# Reshaping a minibinder against a Pantoea HigA antidote protein

The starting design was a 92-residue minibinder with four helices, set against a largely helical surface of a HigA-family addiction module antidote protein from Pantoea. All structures and binding effects here were computed, so experiments might show something different.

Target sequence, possibly a single domain: MAEKLHPHPGLILKCRLRDRHISVLDFGTIIKYCDSTIIEVIEMKRAIPFDLCERLAWYFKDDASFWLKLQINYDLSIVAFETSYPSRHKTDLMTIPLPDRFG

Starting binder: MSYSDYSDPESRERLKRLKKALEVFDEIEEEYGDELTLDEVFEVLDKVGSEKGFSDFEIVYLFLAIIMLLNDEEFEEVYEYLKDKYGKFFFR

Modelled complex:
């Protein structure tokens, strides 16, 4: 089985701040967000809250969903790893005639 | 089985609920065969989540996770629609 553990988004955030020489305390002040939550995310103890995903994308000029996708990928990889992921293979379920709007 | 890399209770509960949502989806897949619409998936998640007291944030998160798993090409469109429709719940 190819190993597909995705990195926790906190690792990516840590690297970005290191590369820009920004401390977590200064970063929390810049984006007006609780620094203790940022620390928990960087230490991989907590999932990124939705509002932090938006602030990160705004600050780093990422696509709006970038941080949320990283978080989802990490969570899915944890669940897949714990459930012997190959047995959770999805079939071609979605033949989707989506309307112009979801709903 | 333990998947407790998170120490935050909300984050651990999110993982538990994701696992449950995927199990529910597998049961629906077995019952309905190979063809489900996104609307059908969302309706089941909403029903199950409401019965178990999930917040709107959690239901949206679980739905987006299933979309990434099944149909990554449509993730961005669904994400933007849900953000527009449920935006106030995204920034609780």
């Amino acid at each position: 089985m190819a190993e597909k553990l995705h990195p926790h988004p906190g690792l990516i955030l840590k690297c970005r701040l290191r590369d820009r020489h920004i401390s977590v305390l200064d970063f929390g002040t810049i984006i007006k967000y609780c620094d203790s939550t940022i620390i928990e995310v960087i230490e991989m103890k907590r999932a990124i809250p939705f509002d932090l995903c938006e602030r990160l994308a705004w600050y780093f000029k990422d696509d709006a969903s970038f941080w949320l996708k990283l978080q989802i990928n990490y969570d899915l990889s944890i669940v897949a790893f714990e459930t012997s992921y190959p047995s959770r293979h999805k079939t071609d379920l979605m033949t989707i005639p989506l309307p112009d709007r979801f709903g | 089985m333990s998947y407790s890399d998170y120490s935050d209770p909300e984050s651990r509960e999110r993982l538990k609920r994701l696992k449950k949502a995927l199990e529910v989806f597998d049961e629906i897949e077995e019952e309905y065969g190979d063809e489900l619409t996104l609307d059908e998936v969302f309706e089941v998640l909403d029903k199950v989540g409401s019965e178990k007291g999930f917040s709107d944030f959690e239901i949206v998160y679980l739905f987006l996770a299933i979309i990434m798993l099944l149909n990554d090409e449509e993730f961005e469109e669904v994400y933007e629609y849900l953000k527009d429709k449920y935006g106030k719940f995204f920034f609780r």

The binder's N-terminal loop ran along target Lys45 to Ala47, and helix 1 crossed target Asp75 and Val79. Helix 2 met the target's tail near Phe102, while helices 3 and 4 covered target Phe50 and the stretch from Ser65 to Ile72. Each step made a replacement in the incumbent, meaning the best design up to that point.

## The two ends of the binder

Step 1 was Phe90→Met, late in helix 4, where the ring lay against target Phe50. Once it was made, the predicted interaction stayed about the same, and the starting design remained the incumbent. Methionine only grazed Phe50, suggesting that full ring contact was not essential.

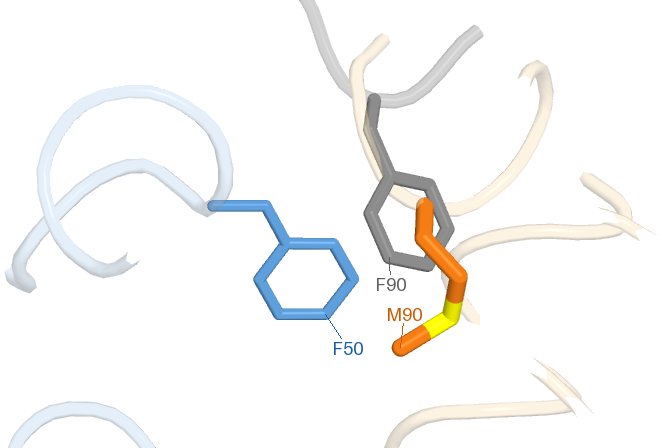
Phe90→Met beside target Phe50, with the old side chain gray, the new one orange and target residues blue. In every panel, a dashed line is a polar contact in that particular model; the text counts only contacts that most of the models share.

Step 2, Ser11→Tyr, replaced a helix 1 serine that hydrogen-bonded to the backbone of target Ala47. Binding-wise, the variant was predicted to be impaired. The tyrosine hydrogen-bonded to target Gln71 and Asp75, but binder Tyr6 lost its packing with target His8, Arg46 and Ala47. The new ring probably competed for a site that Tyr6 already filled.

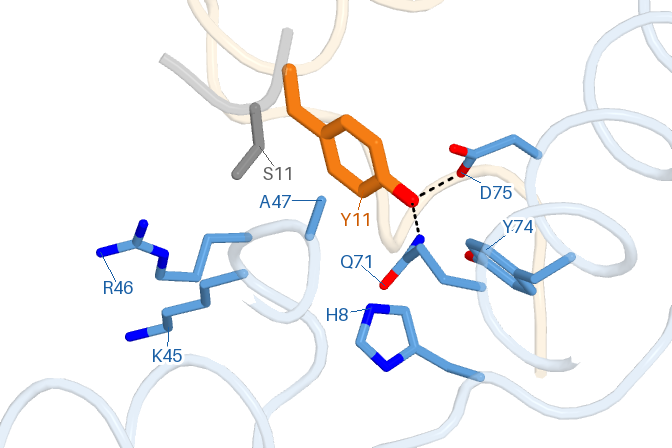
Ser11→Tyr with target residues including His8, Arg46, Ala47, Gln71 and Asp75.

## Around target Lys69

In step 3, Met68→Ala shortened a helix 3 side chain resting on target Lys69 and Ile72. The result was a predicted affinity gain, and this became the incumbent. Alanine just brushed target Ile72, Asn73 and Leu76, the binder shifted, and its Asp72 formed a salt bridge with target Lys69. Removing bulk may have let the helices seat more comfortably.

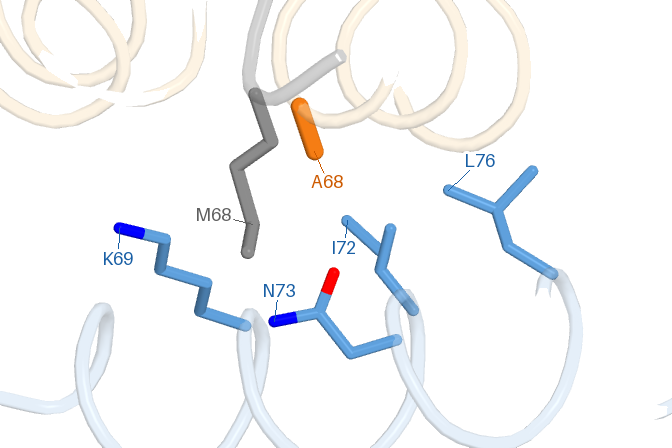
Met68→Ala facing target Lys69, Ile72, Asn73 and Leu76.

Step 4, Asp72→Leu, replaced that helix 4 partner of target Lys69. The modelled binder engaged the target far less tightly than the incumbent. It repositioned, with leucine only skimming target Met94. The likely cost was giving up a charge pair for almost no hydrophobic contact.

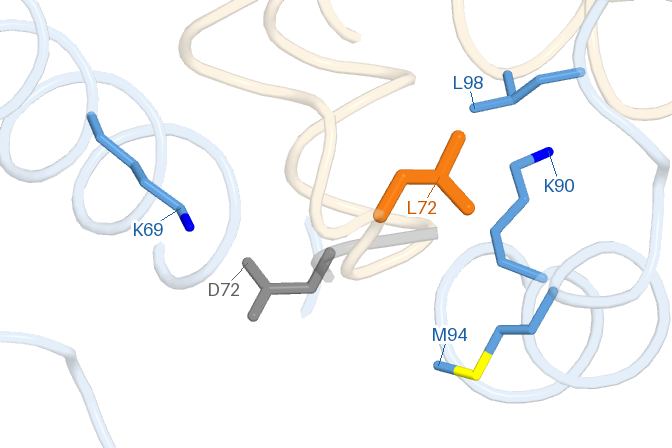
Asp72→Leu with target Lys69, Lys90, Met94 and Leu98.

## Helix 1 and the preceding loop

Step 5 was Leu15→Gln, where helix 1 leaned on target Asp75 and Ile78. Honestly, the prediction looked like a large setback. Glutamine kept those neighbors and hydrogen-bonded to Asp75, but the pose moved and binder Tyr6 lost packing with target Lys45 and Arg46. A hydrogen bond apparently could not substitute for leucine's nonpolar fit.

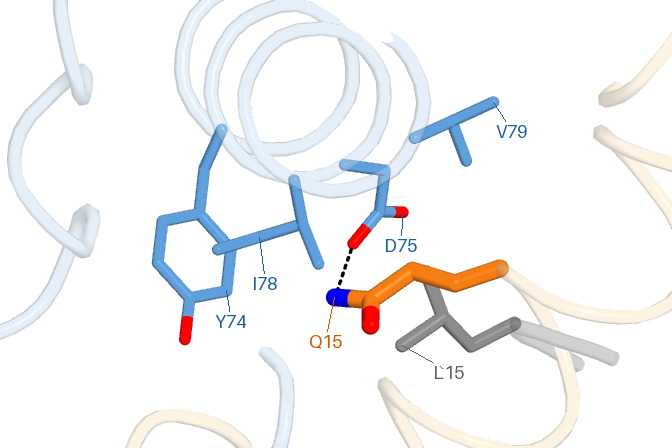
Leu15→Gln against target Tyr74, Asp75, Ile78 and Val79.

Step 6, Asp5→Ser, changed a loop residue salt-bridged to target Lys45. With serine in place, the computed interaction was roughly preserved, and the incumbent stayed. Serine hydrogen-bonded to the backbone of target Met44, perhaps offsetting the lost charge pair.

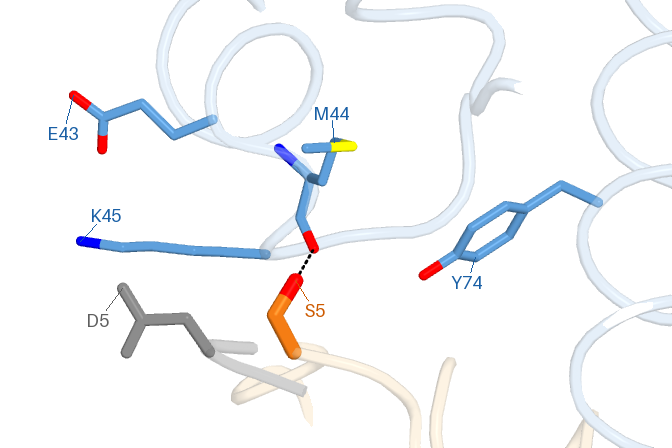
Asp5→Ser near target Glu43, Met44, Lys45 and Tyr74.

Step 7 was Arg14→Met, at a helix 1 position in light contact with target Ala47, Ile48, Gln71 and Asp75. Predicted binding was essentially unchanged, and the replacement was not kept. The pose shifted and methionine found no lasting partner, so the arginine had probably contributed little.

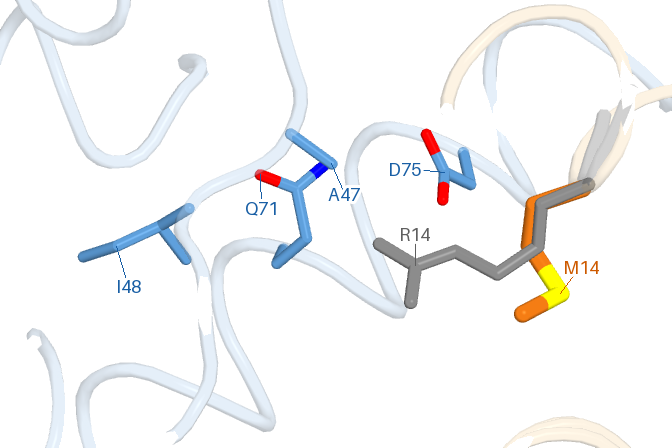
Arg14→Met with target Ala47, Ile48, Gln71 and Asp75.

Step 8, Leu22→Lys, put a charge where helix 1 met target Tyr85. This gave a large loss of predicted affinity. Lysine held no stable contact and the binder moved, suggesting that the aromatic ring needed a nonpolar neighbor.

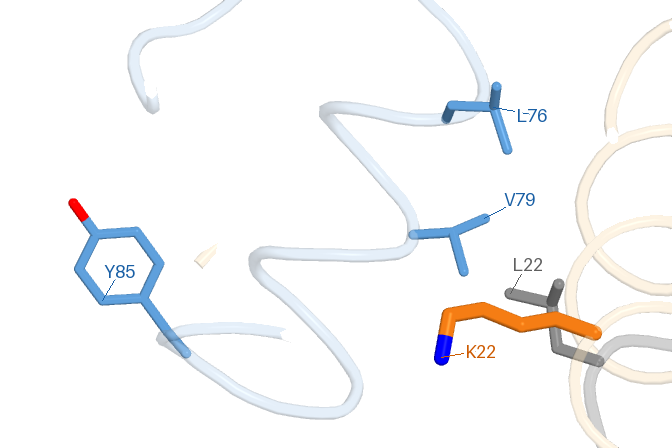
Leu22→Lys near target Leu76, Val79 and Tyr85.

## Helix 3 and the start of helix 4

Step 9, Ala68→Leu, enlarged the alanine sitting lightly against target Ile72, Asn73 and Leu76. This binder was predicted to hold less tightly than the incumbent. Leucine pressed on target Lys69 and Ile72, as methionine had, and the pose changed. Both larger residues trailed alanine despite their fuller contact, which points to limited room.

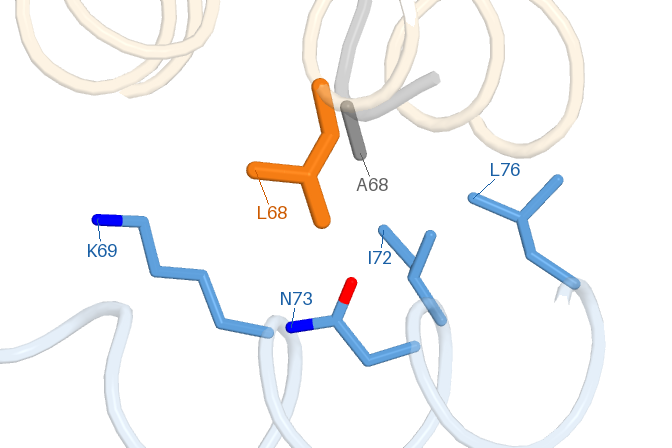
Ala68→Leu facing target Lys69, Ile72, Asn73 and Leu76.

Step 10 was Ile67→Phe, at a helix 3 residue touching target Met94. In the model, it looked like a move backward. The ring lay against target Leu98 instead, and may have fitted the target's tail less well than the smaller isoleucine.

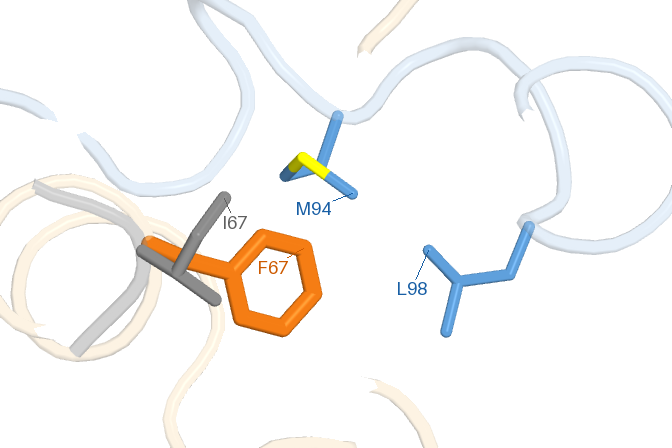
Ile67→Phe with target Met94 and Leu98.

Step 11, Glu73→Ala, trimmed a helix 4 glutamate salt-bridged to target Lys90. Once it was made, the predicted interaction was severely undermined. Alanine had no persistent contact, and the binder shifted. A new bridge from binder Asp46 to target Arg101 apparently did not compensate, so the original pair may have helped set the pose.

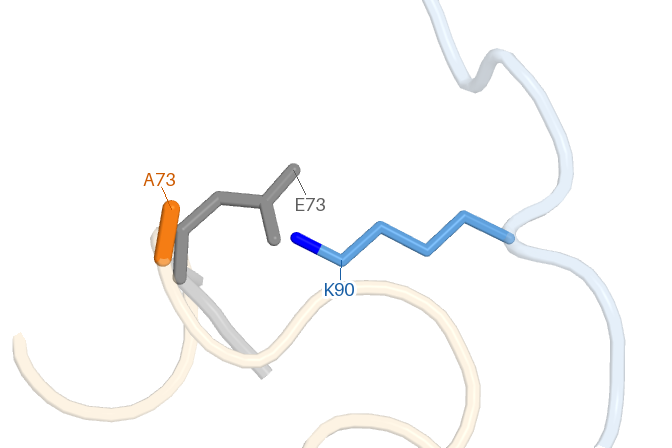
Glu73→Ala beside target Lys90.

Step 12 was Ala65→Val, where helix 3 sat against target Leu76. Computed binding was badly impaired. Valine reached target Ile72 as well, but the pose moved and binder Asp8 lost its backbone hydrogen bond with target Lys45. The branched side chain probably acted as a wedge.

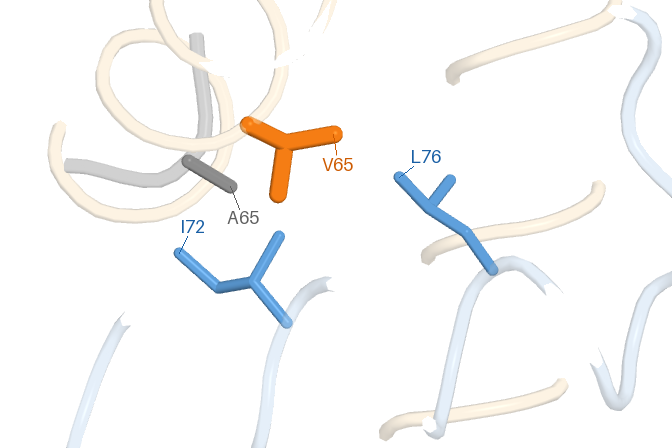
Ala65→Val against target Ile72 and Leu76.

## Along helix 1 and the N-terminus

Step 13, Leu18→Ile, changed the branching of a helix 1 residue lying on target Asp75, Leu76 and Val79. Predicted affinity rose, and the Met68→Ala/Leu18→Ile design became the incumbent. Isoleucine kept Asp75 and Val79 but let go of Leu76. It may have eased crowding, though the contacts alone did not explain the gain.

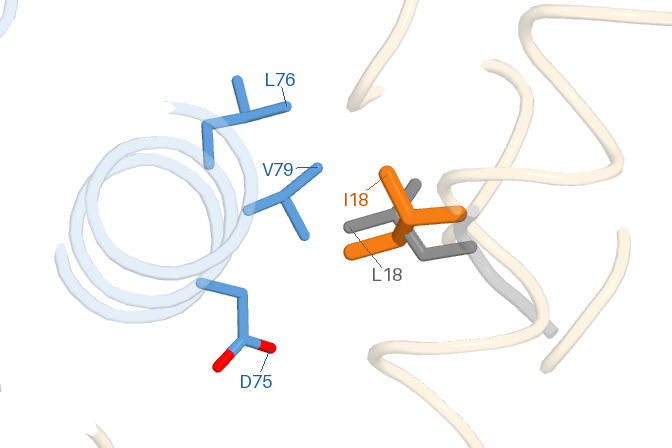
Leu18→Ile with target Asp75, Leu76 and Val79.

Step 14 was Tyr3→Lys, replacing a loop residue nestled against target Ile78, Phe81 and Glu82. The binder bearing it was expected to engage less tightly than the new incumbent. Lysine made only glancing contact with target Tyr74 and Ile78, suggesting that a broad ring suited this partly hydrophobic patch better than a flexible cation.

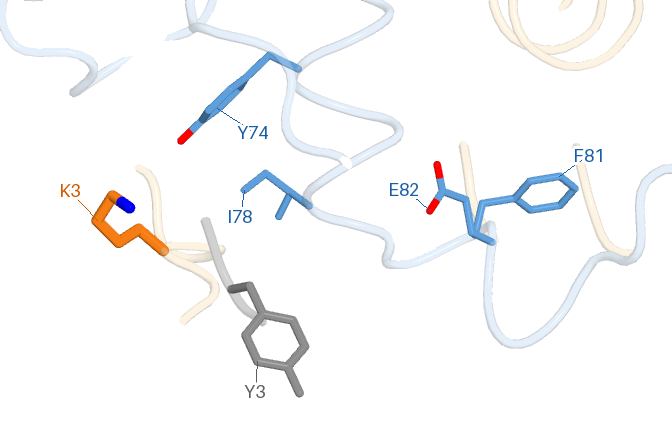
Tyr3→Lys near target Tyr74, Ile78, Phe81 and Glu82.

Step 15, Glu29→Tyr, changed a helix 1 residue with no regular target partner. Frankly, the modelled mutant looked worse. Tyrosine found no partner either. Binder Glu30 gained a salt bridge with target Arg88 while binder Asp39 lost contact with target Phe102, but neither change clearly explained the result.

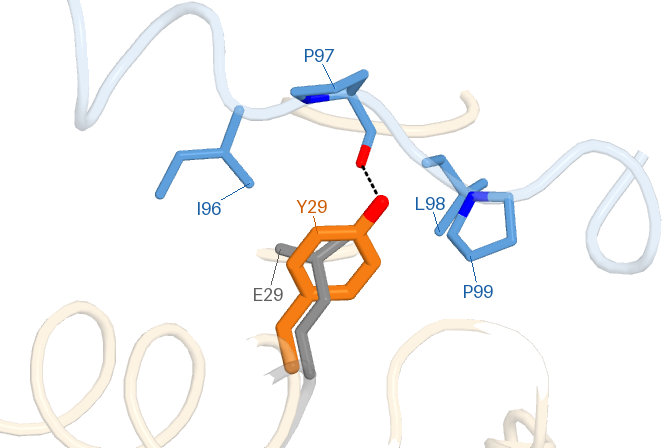
Glu29→Tyr with target Ile96, Pro97, Leu98 and Pro99, the old binder overlaid on the new pose.

## The face of helix 4

Step 16, Glu76→Ala, removed a carboxylate hydrogen-bonded to target Ser65. With that change, the computed interaction weakened sharply. Alanine scarcely reached Ser65, and binder Tyr61 also lost its contacts with target Gln71. The glutamate probably helped hold this face in register.

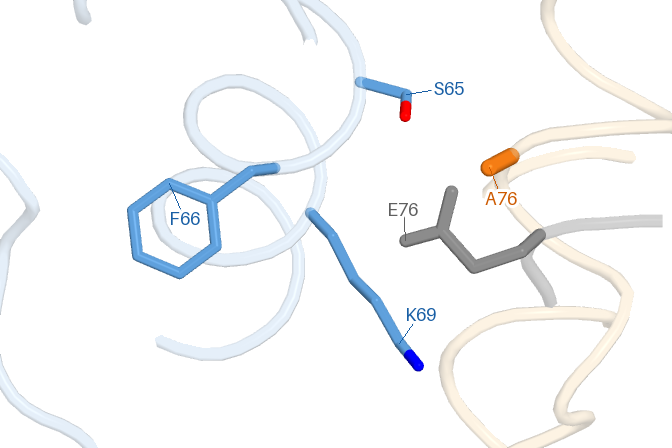
Glu76→Ala near target Ser65, Phe66 and Lys69.

Step 17, Phe90→Ile, returned to the ring beside target Phe50. Binding-wise, the prediction was poorer. Isoleucine made no sustained contact, and binder Leu38 and Tyr61 lost their packing with target Phe102 and Gln71, respectively. Since methionine had been tolerated in the starting design, reach may have mattered more than aromaticity.

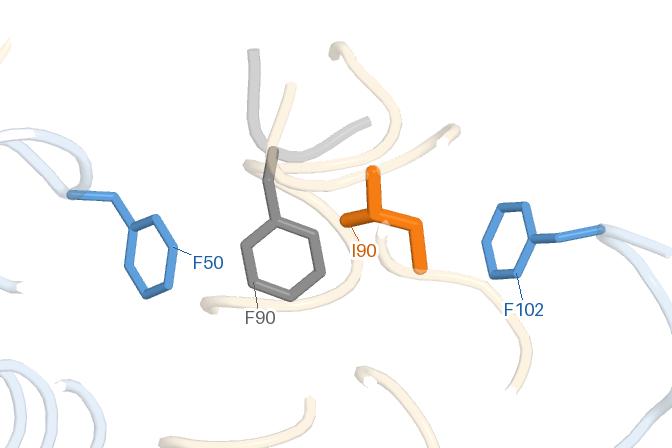
Phe90→Ile with target Phe50 and Phe102.

## Around target Tyr85

Step 18 was Leu22→Glu, at the helix 1 contact with target Tyr85. Predicted affinity fell steeply. The complex could not be modelled reliably, leaving no new contacts to interpret. With lysine and glutamate both faring much worse than leucine, the likely problem was charge of either sign at a hydrophobic contact.

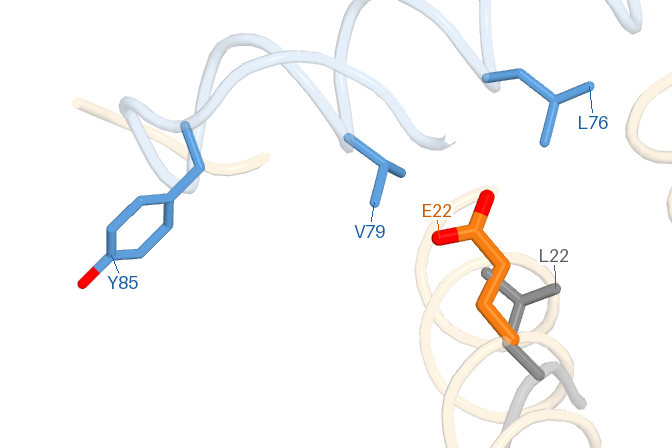
Leu22→Glu with target Leu76, Val79 and Tyr85.

Step 19, Leu69→Met, changed a helix 3 residue that also rested on target Tyr85. This binder was predicted to engage far less tightly than the incumbent. Methionine settled on target Leu76 instead, while binder Asp26 came against Tyr85. Leucine's shape therefore seemed to matter along with its hydrophobicity.

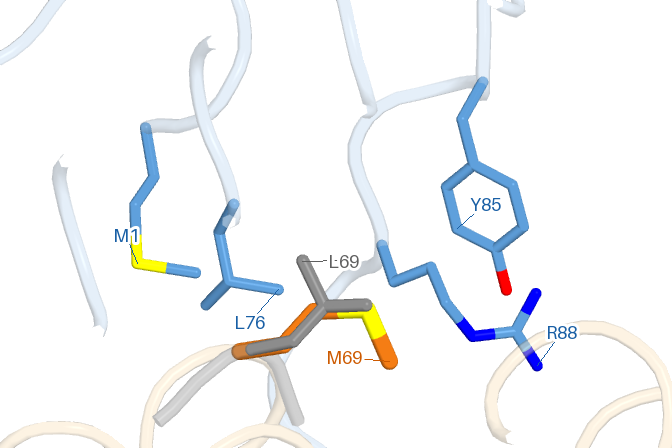
Leu69→Met with target Met1, Leu76, Tyr85 and Arg88.

## What this target wants from a binder

The best design overall was Met68→Ala/Leu18→Ile, with a confidently modelled interface and far better predicted binding than the start.

Final binder: MSYSDYSDPESRERLKRIKKALEVFDEIEEEYGDELTLDEVFEVLDKVGSEKGFSDFEIVYLFLAIIALLNDEEFEEVYEYLKDKYGKFFFR

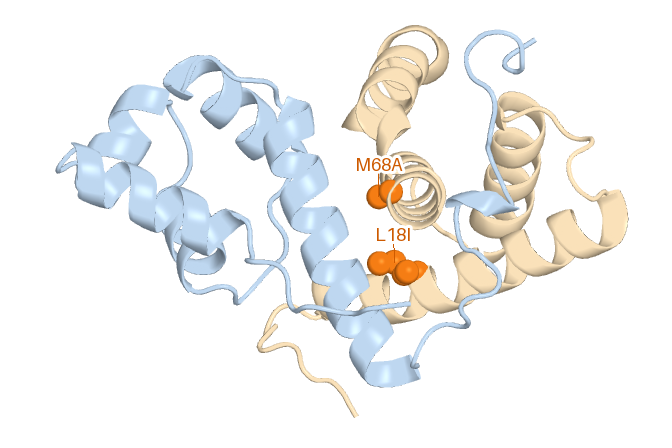
The final complex, with the target pale blue, the binder pale orange and the Met68→Ala/Leu18→Ile side chains as orange spheres.

The predictions favored small residues where helix 3 faced target Ile72 and Leu76, with alanine preferred at binder positions 65 and 68. Nearby, they favored branched hydrophobic side chains: binder Leu15 and Ile18 over target Asp75 and Val79, Leu22 and Leu69 against target Tyr85, and Ile67 toward the target's tail. At the binder's ends, they preferred tyrosine to lysine at position 3, and phenylalanine or methionine at position 90 beside target Phe50.

On helix 4, the models favored acidic residues, pairing binder Asp72, Glu73 and Glu76 with target Lys69, Lys90 and Ser65, although the Lys90 bridge was not evident in the final complex. Binder Tyr6 and Tyr61 both hydrogen-bonded to target Asp75 and looked central, but neither was replaced. Binder positions 5 and 14 tolerated the replacements tried.

The predictions argued against extra bulk at binder positions 11, 65, 67 and 68, polar or charged residues at 15 and 22, and removing those helix 4 carboxylates. They favored a comfortable fit across the whole interface, since a new local contact often came with losses elsewhere.